# Designing a minibinder against an MGMT family protein

The target is an MGMT family protein from Actinomycetes.

Target sequence: MDREEYVEAVLVAVESIPAGSVATYGDIAAFVGQGGPRQVGAIMREYGGGVPWWRVIRASGIPADEVVDQQLQLLRGDGVRVTNGKINLRQVRWDPEEES

Starting binder sequence: MSLEEEAFKLVAEAKELDGSFNAEKVRKLLKQKQYREAAKKFLFFSMKVEKESKDPKARKLGEDFFKTFLRLARKARQ

Backbone model:
């Protein structure tokens, strides 16, 4: 998969995350079958402004430092429970099989 | 072959390969020109095949689904 194809696959995968669900950067990489969480993060920083980027978080359930407050506010707006600045991924984790 | 013609051909091939593939839903999306939703279905199938199949015929179909996913996604942006 070349870079333009990879960017498109990542963005469409993120667009497929419904409100109330959350994926990790690693979940997106595993779904696309290429790259890792760092590569997905780089794509999201450069191209992610037009997709529901707040639905993609670190595996810890804790947002990246630069956007913590904004991301949590957007997730609460989606109906995602936030407790002590953290998301319980087990309760809200995106299941791409349910999108088929 | 036009995008729509190729997409319908691939949907039929996917149904024959995997009877659980919901070809009717995807055909309806294509007929209704819901290209964004069709693109998602094509991406999902191609990723599933890449992960689950070692059969060369299935893997080739998955590659064709990925290429058609890209075309559907571009169409949806127009």
């Amino acid at each position: 998969m070349d870079r333009e194809e990879y960017v498109e696959a990542v963005l469409v995968a993120v667009e497929s995350i419904p409100a109330g669900s959350v994926a990790t950067y690693g979940d997106i990489a595993a779904f696309v079958g290429q790259g890792g969480p760092r590569q997905v993060g780089a794509i999201m920083r450069e191209y992610g402004g037009g997709v529901p980027w707040w639905r993609v978080i670190r595996a810890s359930g804790i947002p990246a430092d630069e956007v913590v407050d904004q991301q949590l506010q957007l997730l609460r707006g989606d109906g995602v429970r936030v407790t002590n600045g953290k998301i319980n991924l087990r309760q809200v984790r995106w299941d791409p099989e349910e999108e088929s | 072959m036009s995008l729509e013609e190729e997409a319908f051909k691939l949907v039929a091939e996917a149904k024959e390969l995997d009877g659980s593939f919901n070809a009717e839903k995807v055909r309806k999306l294509l007929k209704q020109k819901q290209y964004r939703e069709a693109a998602k279905k094509f991406l999902f199938f191609s990723m599933k095949v890449e992960k689950e199949s070692k059969d060369p015929k299935a893997r080739k179909l998955g590659e064709d689904f990925f290429k058609t996913f890209l075309r559907l996604a571009r169409k949806a942006r127009q």

All structures and outcomes here are computed predictions rather than measurements, and real binding may differ.

## Binder helix 3 and the surface around target F31

Trial 1 makes the change M47Y in helix 3 of the binder, where the methionine rests against target F31 and V32. M47Y versus the starting design, our reference, is a tie in predicted binding. The tyrosine keeps F31 and trades V32 for A30, while binder K51 loses its contacts with target A30 and F31. Gains and losses may simply cancel, and the change is not kept.

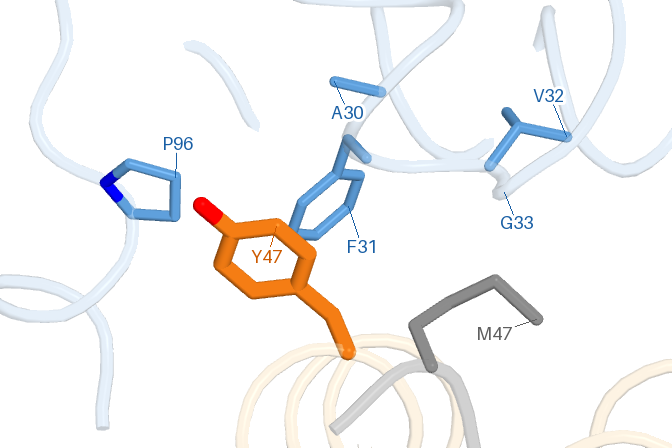
M47Y near target A30, F31, V32, G33 and P96, with the old side chain in gray, the new one in orange and target residues in blue. Throughout, dashed lines are the polar contacts of just the one model drawn; some don't hold up in repeat predictions, and the text doesn't count them.

Trial 2 tests L43V. This helix 3 leucine lies against a nonpolar patch formed by target A9, V12 and F31. The predicted result is a large setback, and the variant has no reliable placement on the target. Valine is also nonpolar, but it is shorter and less suited to a helix, so it probably fails to fill the patch.

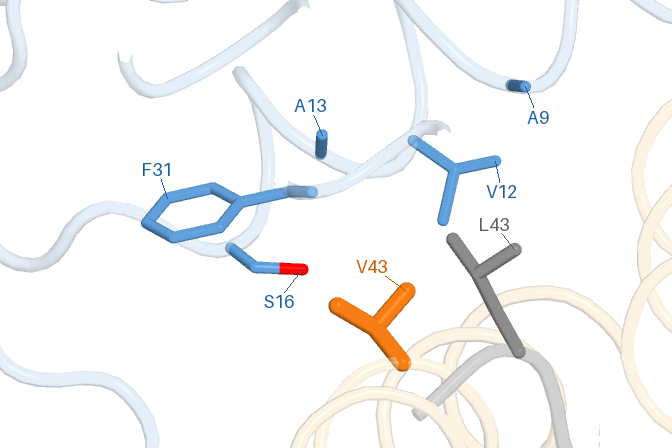
L43V with target A9, V12, A13, S16 and F31.

Trial 3 introduces E50D, further along helix 3, where the glutamate only grazes target V32. E50D is predicted to be favorable for binding and becomes the reference. The aspartate makes no lasting contact. Elsewhere, binder R36 gains a salt bridge with target E8, and binder K40 leaves target S16. These contacts do not clearly explain the gain, though a shorter side chain may keep its negative charge further from the target's backbone oxygens.

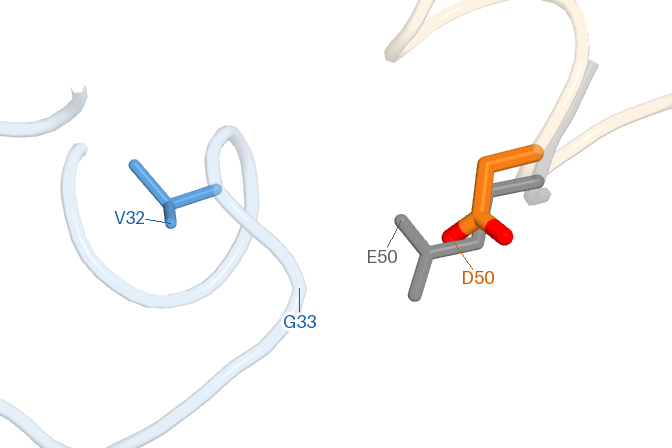
E50D with target V32 and G33.

Trial 4 combines L17V, M47Y and L61V. Binder M47 touches target F31 and V32, while L17 in helix 1 and L61 in helix 4 have no stable target contacts. This binder is predicted to underperform the reference by a wide margin. Y47 again meets target A30 and F31, and neither valine engages the target. Since M47Y alone was neutral earlier, the valines may be disturbing the binder's own fold, but the trial does not separate the changes.

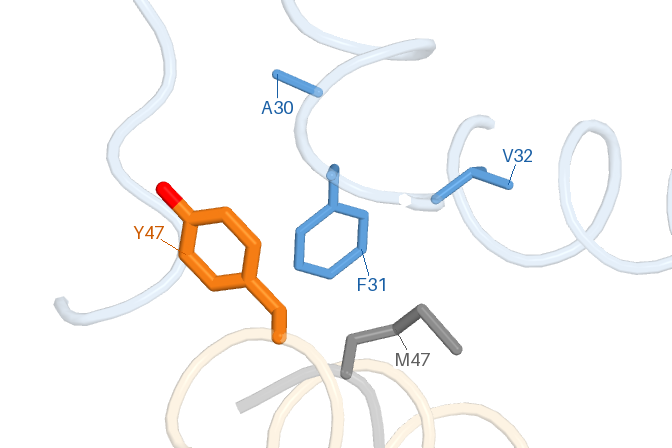
M47Y with target A30, F31 and V32.

Trial 5 makes F44K. In the reference, this helix 3 ring sits among target S16, F31, W94, P96 and E99. In predicted binding, the advantage goes heavily to the reference, and no dependable bound arrangement emerges. Lysine might seem a good partner for E99, but the site probably needs a broad nonpolar face against the rings of F31, W94 and P96.

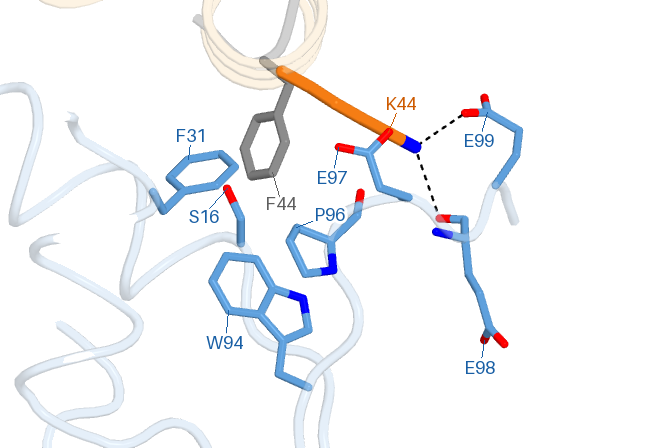
F44K with target S16, F31, W94, P96, E97, E98 and E99.

## Helices 3 and 4 and the edges of the interface

Trial 6 tests R74K in binder helix 4, where the arginine has no persistent contact with the target. In summary, the prediction is a neutral change, so the reference stands. The lysine also stays clear, although binder K40 regains target S16. Exchanging one positive side chain for another outside the interface probably alters little.

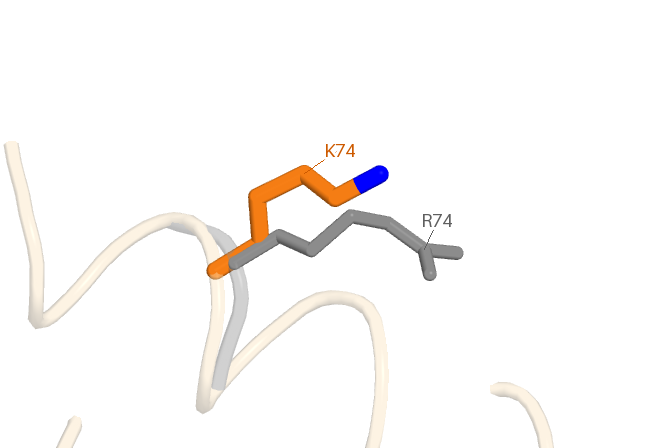
R74K, with no target residue close enough to be drawn.

Trial 7 combines M47Y, D50R and F69M. Binder M47 touches target F31 and V32, D50 has no regular partner, and F69 in helix 4 lies against target E8, A9 and V12. The combination is predicted to be highly favorable for binding, and all three changes enter the new reference.

Y47 now spans target A30, F31 and P96. R50 hydrogen bonds to the backbone of target A30, F31 and V32 and rests on G33, while M69 keeps A9 and V12 but releases E8. Binder K40 also gains a hydrogen bond to the backbone of target E15, and binder K41 forms a salt bridge with target E99.

The arginine offers an appealing explanation. A target helix ends at V32, and the last turn of a helix exposes carbonyl oxygens that suit a positively charged hydrogen bond donor. Still, the gain belongs to the three changes together.

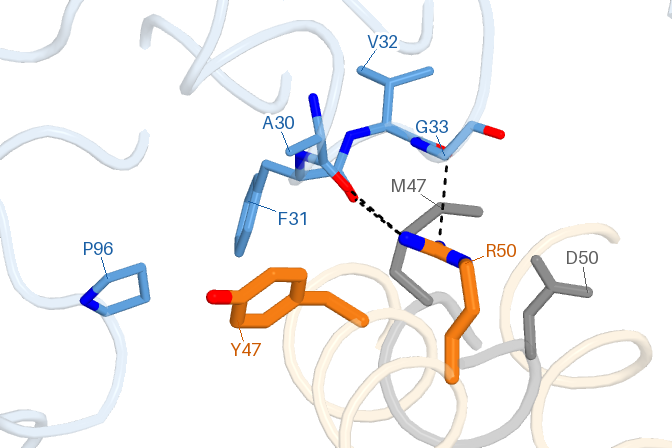
M47Y and D50R with target A30, F31, V32, G33 and P96.

Trial 8 makes K41A, replacing the helix 3 lysine that pairs with target E99. The binder carrying K41A is predicted to match the reference, which stays in place. The alanine has no lasting target contact, so the salt bridge appears dispensable. Ion pairs on flexible loops often contribute little, because water competes for both charges.

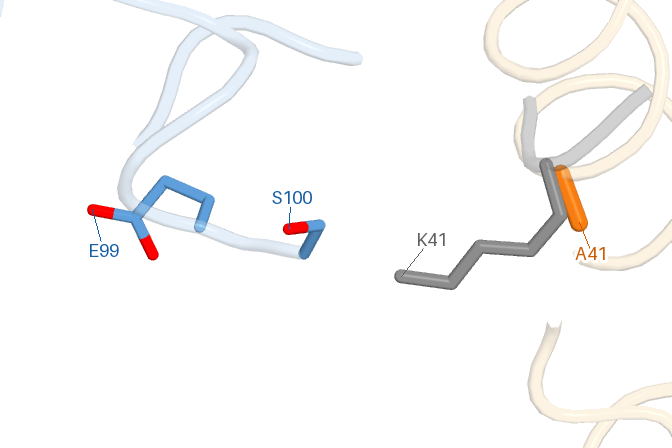
K41A with target E99 and S100.

Trial 9 tests R50P at the binder arginine that bonds to the backbone of target A30, F31 and V32. Against the reference, R50P is at a large disadvantage in predicted binding, and the variant finds no convincing position on the target. Proline cannot donate those hydrogen bonds and tends to break helices. Earlier designs docked with an acidic residue here, so damage to helix 3 probably adds to the loss of the arginine.

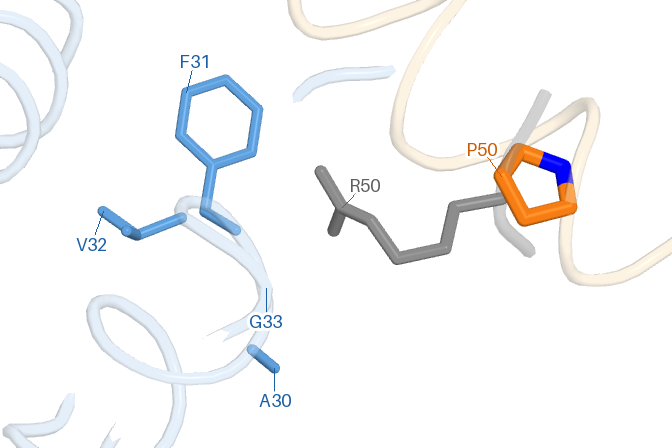
R50P, with the variant laid onto the reference's pose, beside target A30, F31, V32 and G33.

## The face of the target's first helix

Trial 10 introduces R36S in binder helix 3, where the arginine forms salt bridges with target E8 and E15. The predicted effect is neutral, and the change is not adopted. The serine only brushes E15, while binder F44 picks up target S100 and binder L70 picks up target A9. As at position 41, the charge pairs seem to be optional, perhaps because they are exposed to water.

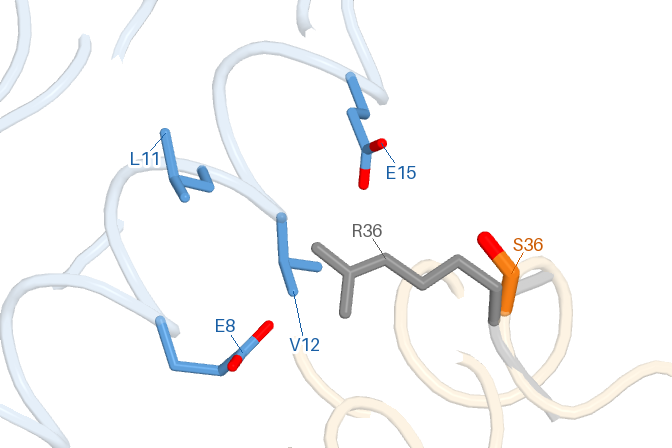
R36S with target E8, L11, V12 and E15.

Trial 11 makes L70N. This helix 4 leucine leans on target E5 and E8. L70N is predicted to be unfavorable for binding. The asparagine keeps E5 but loses E8, and the salt bridge from binder K41 to target E99 disappears, which trial 8 suggests matters little. Glutamates have nonpolar stems, and leucine probably covers them better than a short polar residue that also favors helices less.

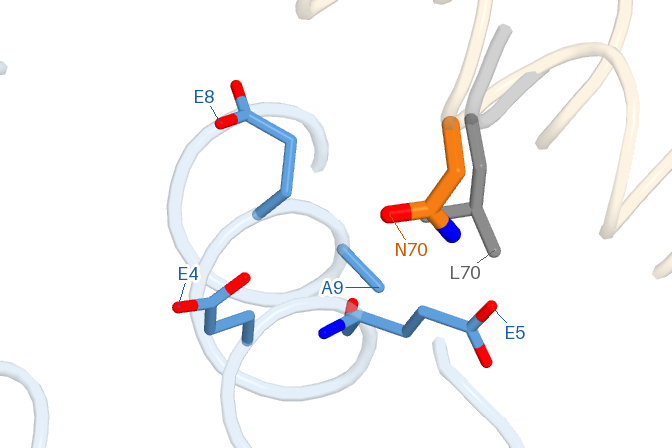
L70N with target E4, E5, E8 and A9.

Trial 12 tests L43K. The binder's leucine now nestles against target V12, A13 and F31. This variant is predicted to fall far short of the reference, with no trustworthy docked structure. Lysine has the length that valine lacked, but it would probably bury a charge in a nonpolar patch. Together, the two substitutions suggest that position 43 needs both reach and hydrophobicity.

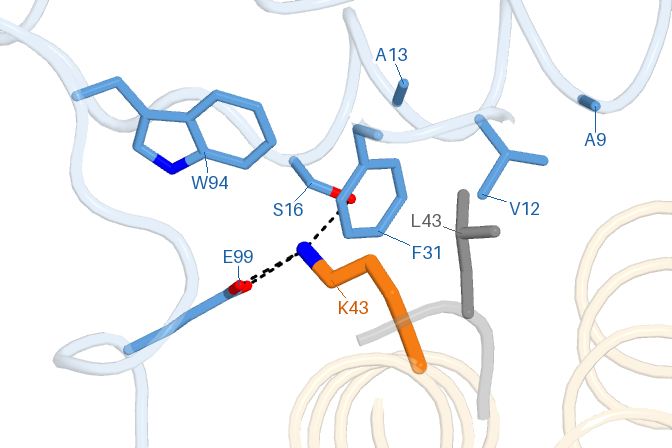
L43K with target A9, V12, A13, S16, F31, W94 and E99.

Trial 13 makes R74I at the helix 4 arginine that stays clear of the target. R74I versus the reference is a tie in predicted binding, so R74 remains. The isoleucine just grazes target E8, binder L70 adds target A9, and binder K41 loses its salt bridge. Position 74 is probably too peripheral for a nonpolar side chain to bury much surface.

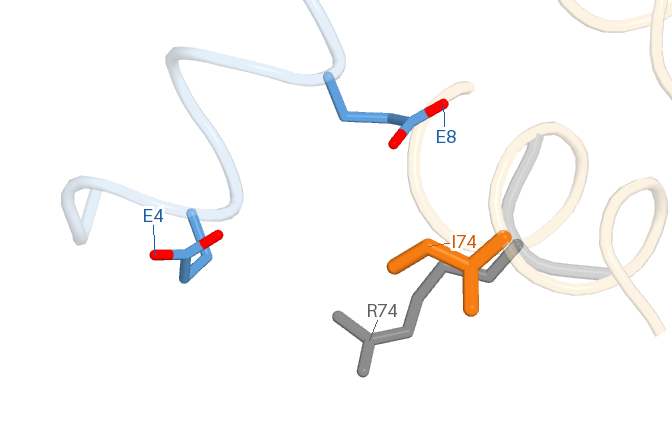
R74I with target E4 and E8.

## Across the nonpolar center and its acidic rim

Trial 14 combines Y47V, E52Y and F66I. Binder Y47 covers target A30, F31 and P96, E52 sits near the like charge of target E97, and F66 in helix 4 touches target M1, A9 and V32. Overall, the prediction is a setback.

Y52 replaces the repulsion with a hydrogen bond to E97. However, V47 retains only F31, I66 keeps M1 but trades A9 and V32 for E5, and binder R50 loses its bond to target A30. The packing lost with the two rings may outweigh the new bond, although no single change can be blamed.

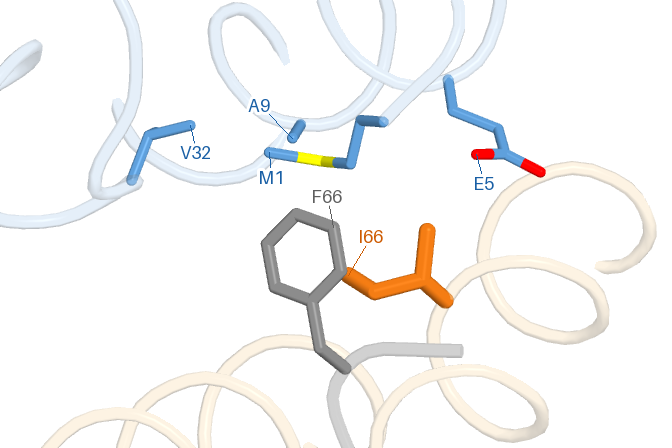
F66I with target M1, E5, A9 and V32.

Trial 15 combines F44M, R50W and R74Y. Binder F44 contacts target F31, P96, E97 and E99, R50 bonds to the target backbone from A30 to V32, and R74 has no partner. The set is predicted to be strongly unfavorable for binding.

The binder shifts on the target. M44 keeps only F31 and E99, neither W50 nor Y74 settles against the target, and binder L43 loses target V12. Position 74 has tolerated other changes, so lost packing at 44 and lost hydrogen bonds at 50 are the likelier causes, in unknown proportion.

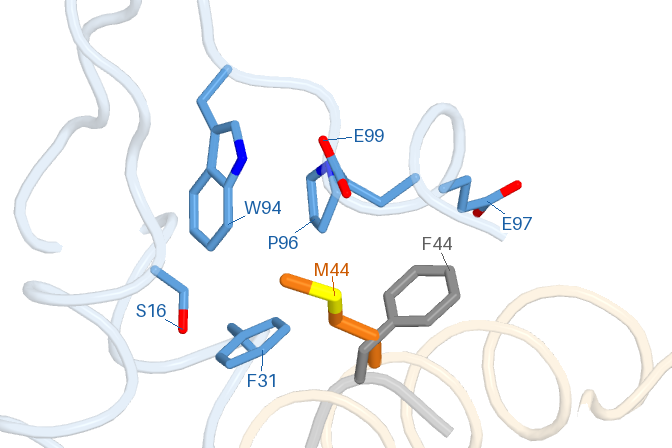
F44M with target S16, F31, W94, P96, E97 and E99.

Trial 16 brings together R36I, L43W and E52G. Binder R36 pairs with target E8 and E15, L43 lies on target V12, A13 and F31, and E52 is close to target E97. This binder is predicted to perform far below the reference.

I36 rests on E15 and G52 has no stable contact. W43 keeps V12 and F31 but exchanges A13 for S16, and neighboring binder F44 comes off target F31 and E97. The tryptophan may be crowding the center, while glycine may loosen helix 3. The trial cannot tell these effects apart.

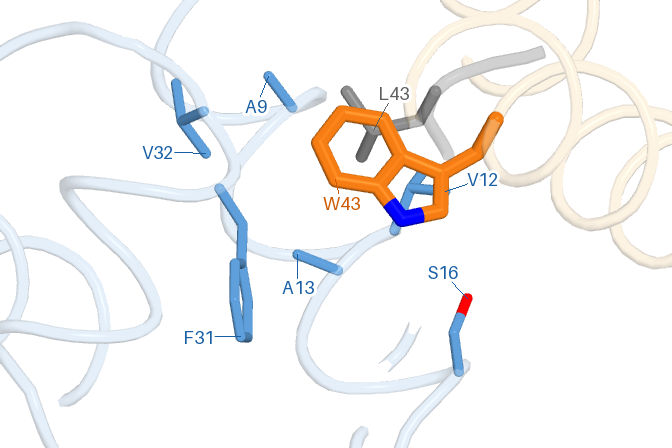
L43W with target A9, V12, A13, S16, F31 and V32.

Trial 17 tests R74A, again at the helix 4 arginine with no regular target partner. Predicted binding is level between variant and reference, and the change is not kept. The alanine does not engage the target either. With lysine, isoleucine and alanine all tolerated, this side chain appears to contribute little.

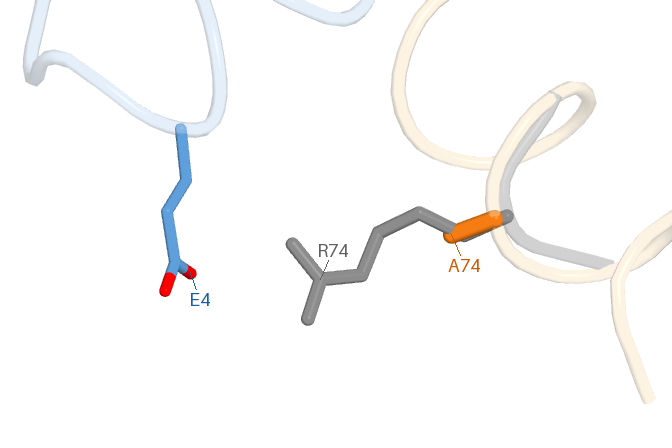
R74A with target E4.

Trial 18 combines R36I, K41H and Y47H. Binder R36 pairs with target E8 and E15, K41 pairs with target E99, and Y47 spans target A30, F31 and P96. The predicted outcome is a large setback.

I36 scarcely reaches E15, H41 makes no lasting contact, and H47 keeps only F31. Binder R50 also loses its bond to target V32 and its contact with G33. Because the salt bridges at 36 and 41 were separately dispensable, the smaller, more polar ring at 47 is a reasonable suspect, though it was not tested alone.

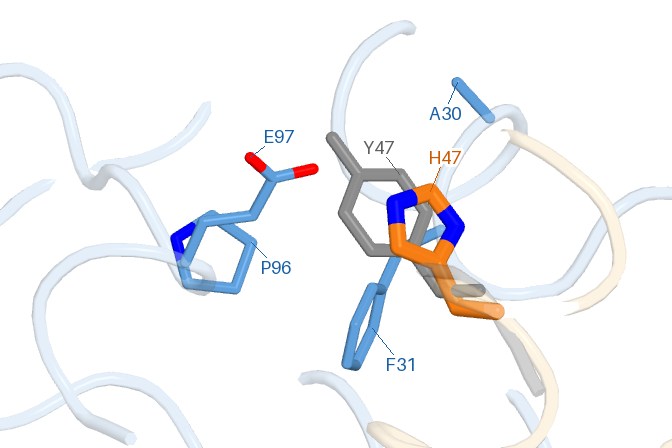
Y47H with target A30, F31, P96 and E97.

## What this target wants from a binder

The best design overall is the reference from trial 7, which differs from the start by M47Y, E50R and F69M. Its interface is modelled with confidence, and its predicted binding is far better than that of the starting design.

Final binder sequence: MSLEEEAFKLVAEAKELDGSFNAEKVRKLLKQKQYREAAKKFLFFSYKVRKESKDPKARKLGEDFFKTMLRLARKARQ

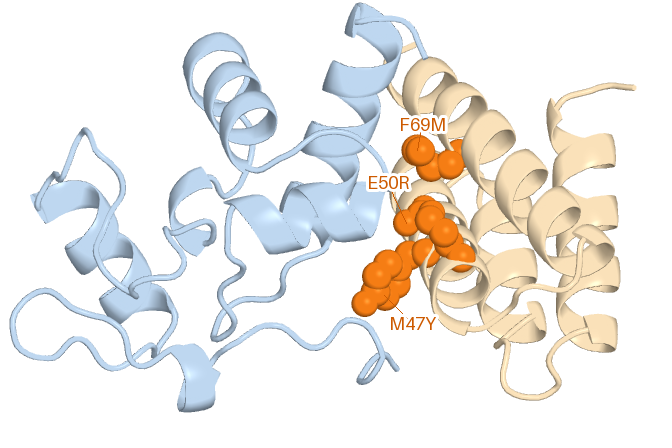
The final complex, with the target in pale blue, the binder in pale orange and the side chains that differ from the start as orange spheres.

The predictions favor a nonpolar center built around target V12 and F31. Binder position 43 is best served by leucine, and position 44 by a ring such as phenylalanine that covers target F31 and P96. On helix 4, leucine at 70 is preferred to asparagine against target E5 and E8.

With less direct evidence, the predictions favor binder Y47 across target A30, F31 and P96, together with R50 bonding to the backbone at the end of that target helix. Binder F66 and M69 complete the nonpolar surface against target A9 and its neighbors, though neither position was changed alone.

The rim is more forgiving. The salt bridge from binder position 41, or those from 36, can be given up with little predicted cost, and position 74 accepts varied side chains. The predictions argue against a positive charge at 43 or 44, a shorter side chain at 43 and proline at 50. More tentatively, they warn against tryptophan at 43 or 50, valine or histidine at 47, and shortening leucines that may support the binder's own fold.